Scientist: The starting design is a 63-residue minibinder against a VOC family protein from Actinomycetes, possibly one domain of it. How does it sit?

Target: MRLSHVVLNAPDIDATRVWYETHLGFALSDTLAHPRMGQVMHFMRCNPQHHSMAIARGPHASLHHISFELRGLDEYMYGTGRLLRAGVRMIWGPGRHLAGDNTFSYFMDPHGNTVEYTTELEELDEDAWHPHVYDFSQPEVTDQWGTANPMNELVAKESFNDVDRGVFVAPPV

Starting design: MRRPIDLDGELSQELTKNGSTLVISARRNDDDGDDRATITIRFTTADGITYTVEDEIPLPRRS

Colleague: All structures and binding effects here are computed predictions, not measurements. The binder lays four strands against the target. Binder L11, L22, I24, I39 and I41 cover a largely hydrophobic patch including target V6, W19, L24 and F26. Binder F43, Y51 and V53 meet target I66, F68 and L3, while loop residues N18 and A46 rest against target H111.

Scientist: What happens with Y51V and D55F together?

Colleague: The pair is predicted to be damaging. On the fourth strand, Y51 lay against target L3 and F68, and D55 against target N47. The variant has no reliable pose, and either replacement could be responsible.

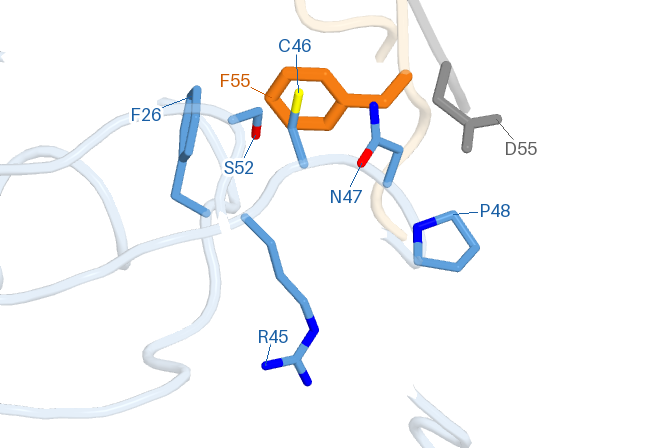
D55F, with the variant laid onto the earlier pose, showing the old side chain in gray, the new in orange, and target F26, R45, C46, N47, P48 and S52 in blue. Throughout, dashed lines are the polar contacts of just the one model drawn; the text goes by what most predictions agree on, which may be fewer bonds.

Scientist: And T16R?

Colleague: It is predicted to be advantageous and becomes the working design. Like threonine, this first-strand arginine only grazes the target around D164 and G166. However, binder K17 now reaches target D164, and binder N18 packs against and hydrogen-bonds to target N113. The benefit may come through these neighbors.

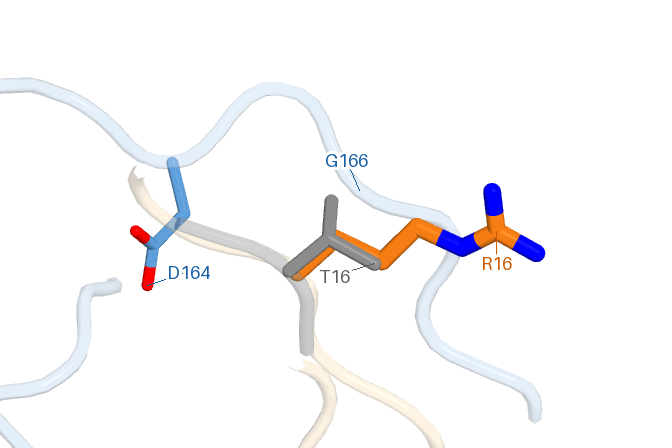
T16R beside target D164 and G166.

Scientist: How about I24V with Y51R?

Colleague: That variant is predicted to be severely damaging. Second-strand I24 touched target Y20 and F26, and Y51 touched target L3 and F68. No dependable pose remains. Shortening one side chain and charging the other could each disturb hydrophobic packing.

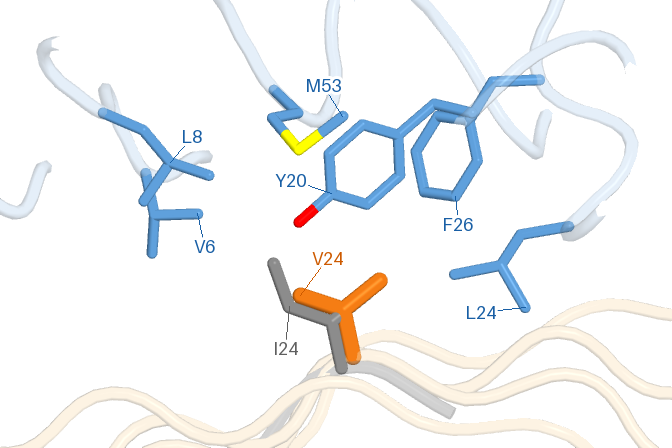
I24V among target V6, L8, Y20, L24, F26 and M53.

Scientist: What does R3Y do?

Colleague: The prediction is that it is damaging. The loop arginine formed a salt bridge with target E21, whereas neutral tyrosine finds no lasting partner. Binder L15 picks up target D164, but K17 and N18 lose their recent gains.

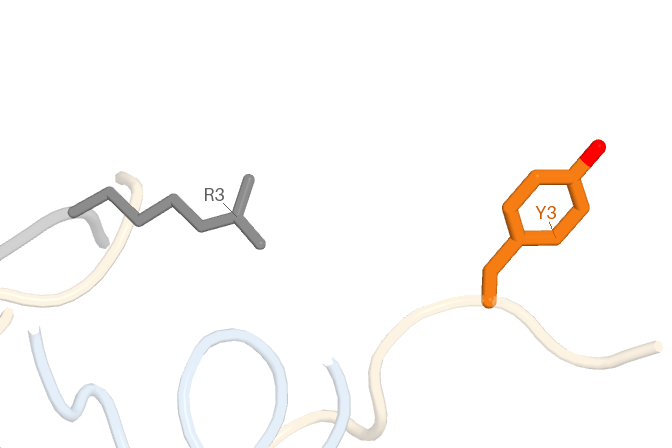
R3Y, with the old binder laid onto the new pose and no target residue close enough to draw.

Scientist: And Y51I alone?

Colleague: This is predicted to be severely damaging. Tyrosine's packing against target L3 and F68 gives way to an uncertain pose. Isoleucine is hydrophobic too, so I infer that the ring's shape or reach matters.

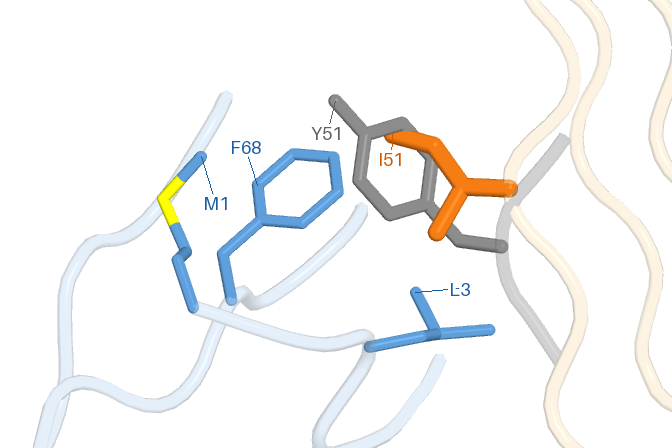
Y51I near target M1, L3 and F68.

Scientist: What about A46E?

Colleague: It is predicted to be damaging. The loop alanine sat against target H111, and with glutamate the binder cannot be placed reliably. A longer, charged side chain may not fit there.

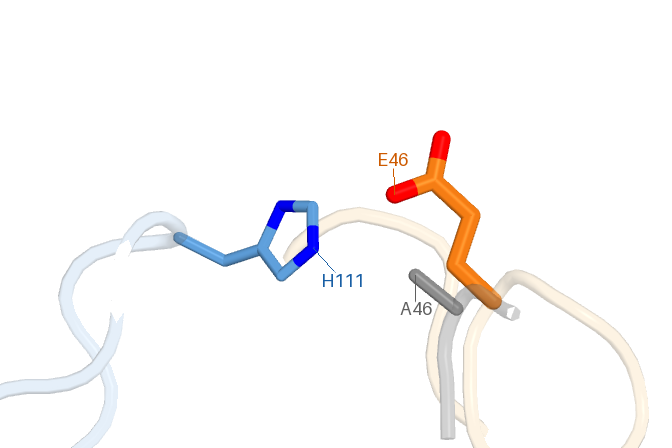
A46E beside target H111.

Scientist: How does V53I fare?

Colleague: It is predicted to be advantageous, so it joins the working design. This fourth-strand residue keeps its contact with target L3 and adds target S52. The extra carbon plausibly fills space while preserving the branched shape that suits a strand.

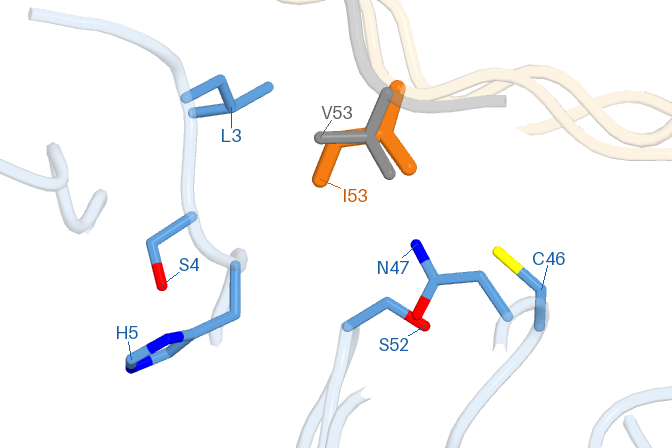
V53I with target L3, S4, H5, C46, N47 and S52.

Scientist: And Y51H?

Colleague: Histidine is predicted to be damaging. It still meets target L3 and F68, but its smaller, more polar ring may cover them less well. Elsewhere, binder K17 gains a salt bridge with target D162, and binder N18 loses its packing against target N113.

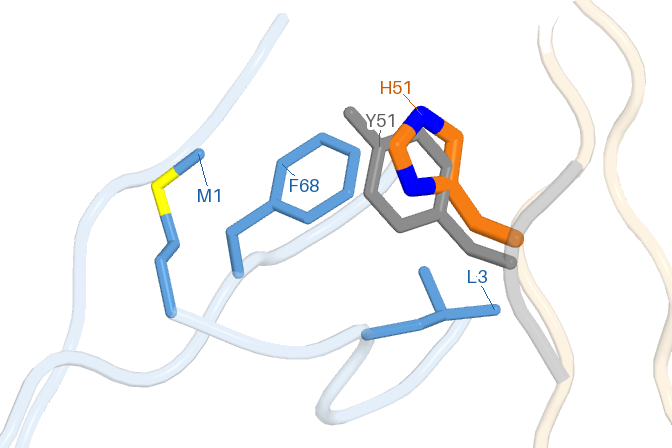
Y51H near target M1, L3 and F68.

Scientist: What comes of Q13T with F43Y?

Colleague: Together they are predicted to be advantageous, and both carry forward. On the first strand, T13 keeps glutamine's contact with target W19 and adds a hydrogen bond to target Y20. On the third, Y43 retains target I66 and also reaches F68. Binder K17, N18 and D47 gain polar contacts with target D162, G112 and H111 respectively, while binder S20 loses its hydrogen bond to target N113. Neither replacement can take sole credit.

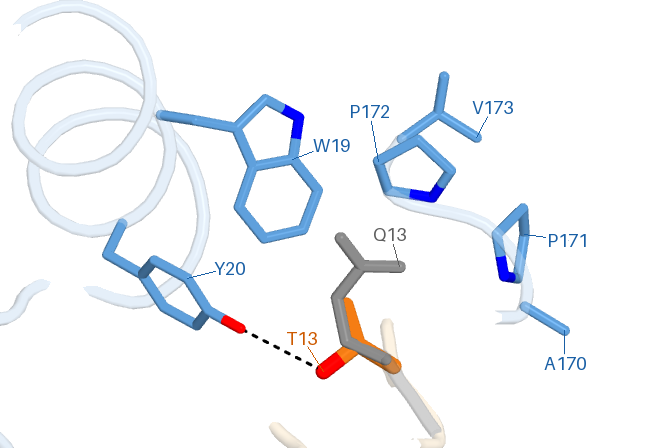
Q13T with target W19, Y20, A170, P171, P172 and V173.

Scientist: What about Y51W?

Colleague: It is predicted to be tolerated, with no clear gain, so tyrosine stays. Tryptophan keeps target L3 and F68 and extends to target M1 and R2, consistent with a large aromatic ring suiting this spot. Binder L15 gains target F168, but binder Y43 loses target F68 and binder R2 loses target A27, perhaps offsetting the additions.

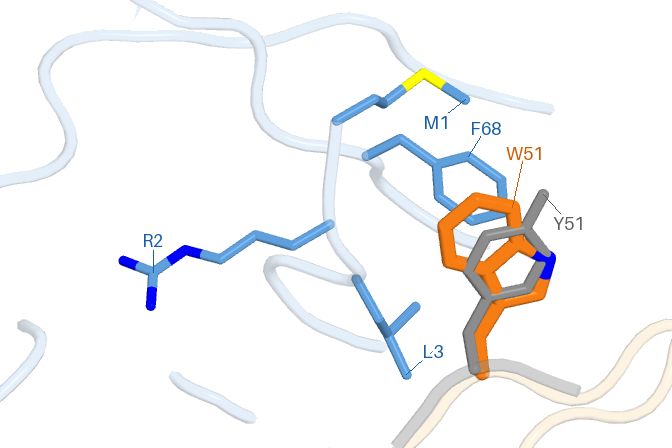
Y51W with target M1, R2, L3 and F68.

Scientist: And P60V?

Colleague: This replacement is predicted to be advantageous and enters the working design. Neither residue holds a steady target contact from this loop. Binder L15 gains target F168 and binder I39 gains target L24, while binder R2 loses target A27. Any benefit is presumably indirect.

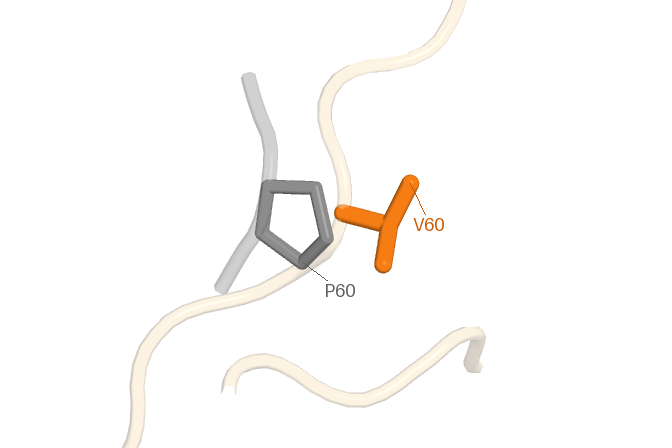
P60V, with no target residue close enough to draw.

Scientist: Does T50V change anything?

Colleague: It is predicted to be tolerated but neutral, and is not kept. Neither threonine nor the similarly shaped valine engages the target from this fourth-strand position.

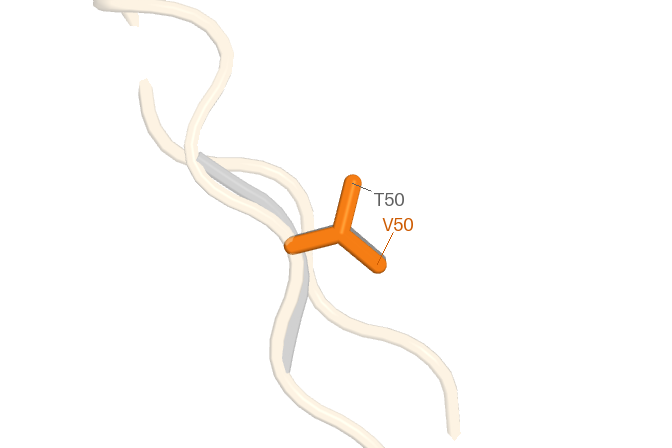
T50V, with no target residue near enough to show.

Scientist: How about T45D?

Colleague: Aspartate is predicted to be tolerated, with essentially no change, so threonine remains. This third-strand position has no steady target partner before or after, which may explain why the charge matters little.

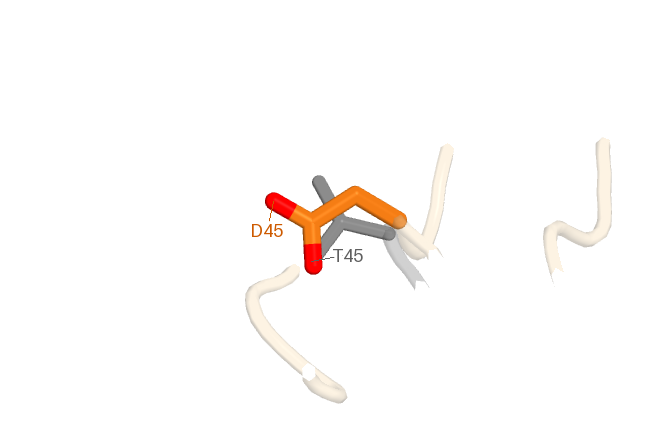
T45D, with no target residue within drawing range.

Scientist: And S20K?

Colleague: That is predicted to be severely damaging. The second-strand serine brushed target L63 and N113, while lysine brushes only N113. Binder K17 loses its hydrogen bond to the backbone of target L63 and its packing against L63 and D164, despite gains for binder L15 and I53. The long, positive side chain may displace K17.

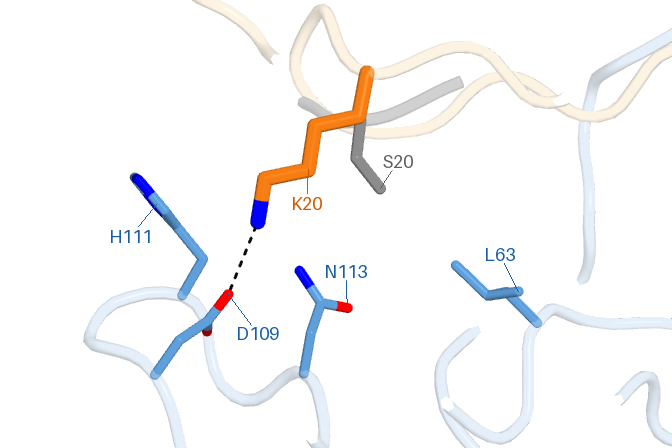
S20K with target L63, D109, H111 and N113.

Scientist: What does E56L do?

Colleague: It is predicted to be tolerated without benefit and is left out. This fourth-strand position has no lasting target contact, whether charged or hydrophobic.

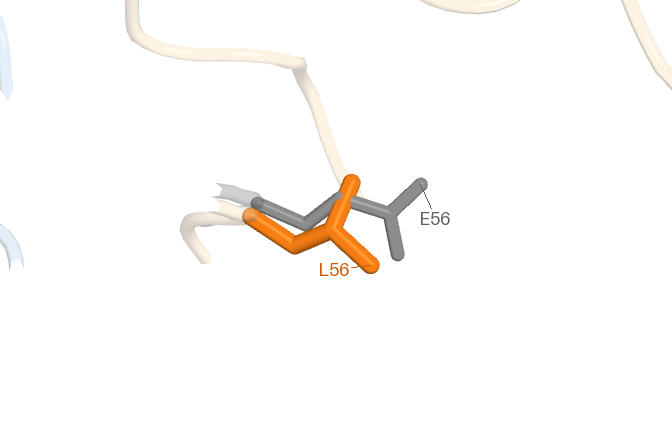
E56L, with no target residue close enough to draw.

Scientist: And K17R?

Colleague: Arginine is predicted to be tolerated, about level with lysine, which stays. At this first-strand position both lie against target L63 and D164 and hydrogen-bond to the backbone of target D162, though arginine loses the bond to the L63 backbone. Either long, positive side chain seems to suit this acidic loop.

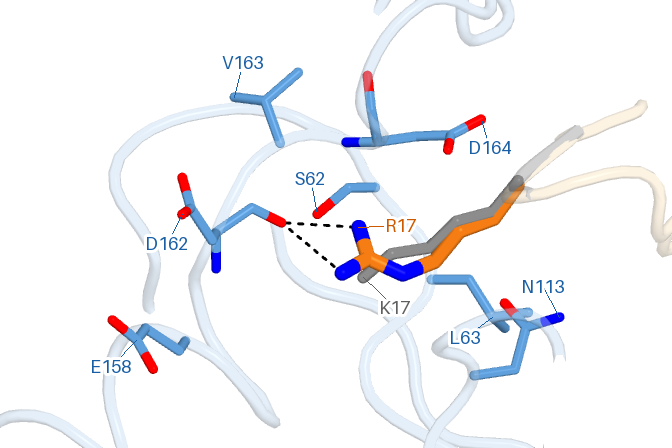
K17R with target S62, L63, N113, E158, D162, V163 and D164.

Scientist: What about T50V and Y51W combined?

Colleague: The combination is predicted to be tolerated, again with little change, and is not adopted. V50 stays out of contact. W51 adds target M1 and R2 to L3 and F68, while binder Y43 again loses target F68.

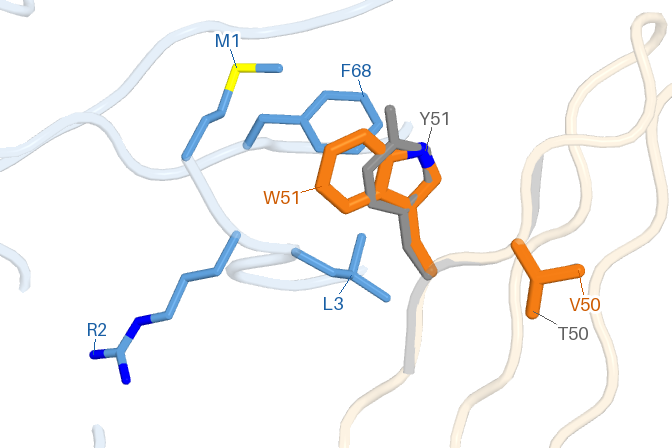
Y51W and T50V with target M1, R2, L3 and F68.

Scientist: Which design comes out best overall?

Colleague: The one carrying Q13T, T16R, F43Y, V53I and P60V. It is predicted to be far better than the start, with a confidently modeled interface.

Final design: MRRPIDLDGELSTELRKNGSTLVISARRNDDDGDDRATITIRYTTADGITYTIEDEIPLVRRS

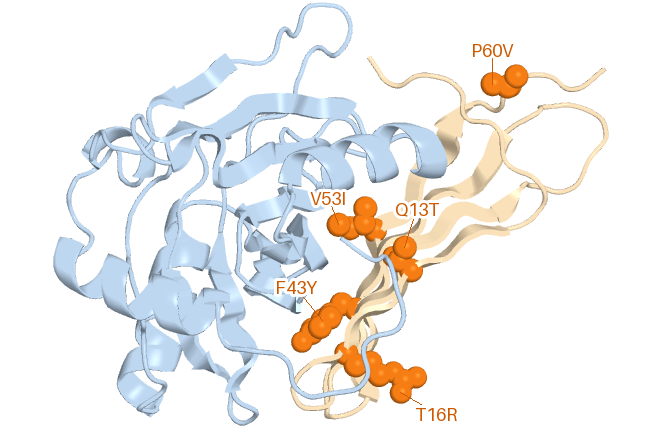
The final complex, with the target pale blue, the binder pale orange and side chains that differ from the start as orange spheres.

Scientist: So what does this target want from a binder?

Colleague: The predictions favor a hydrophobic face, with binder L11, L15, L22, I24, I39 and I41 covering target V6, L8, W19, L24 and F26. Beside it, they favor a large aromatic at binder 51 against target L3 and F68, with isoleucine at 53. Binder T13 near target W19 and Y43 against target I66 and F68 are supported as a pair.

At the polar edge, they favor lysine or arginine at binder 17 by target D162 and D164, with binder N18 and D47 hydrogen-bonding around target H111 to N113. Binder R16 and V60 appear to help indirectly, while positions 45, 50 and 56 accept the replacements tried. The predictions argue against tyrosine in place of binder R3, isoleucine or histidine at 51, and long, charged side chains in place of the small binder residues S20 and A46.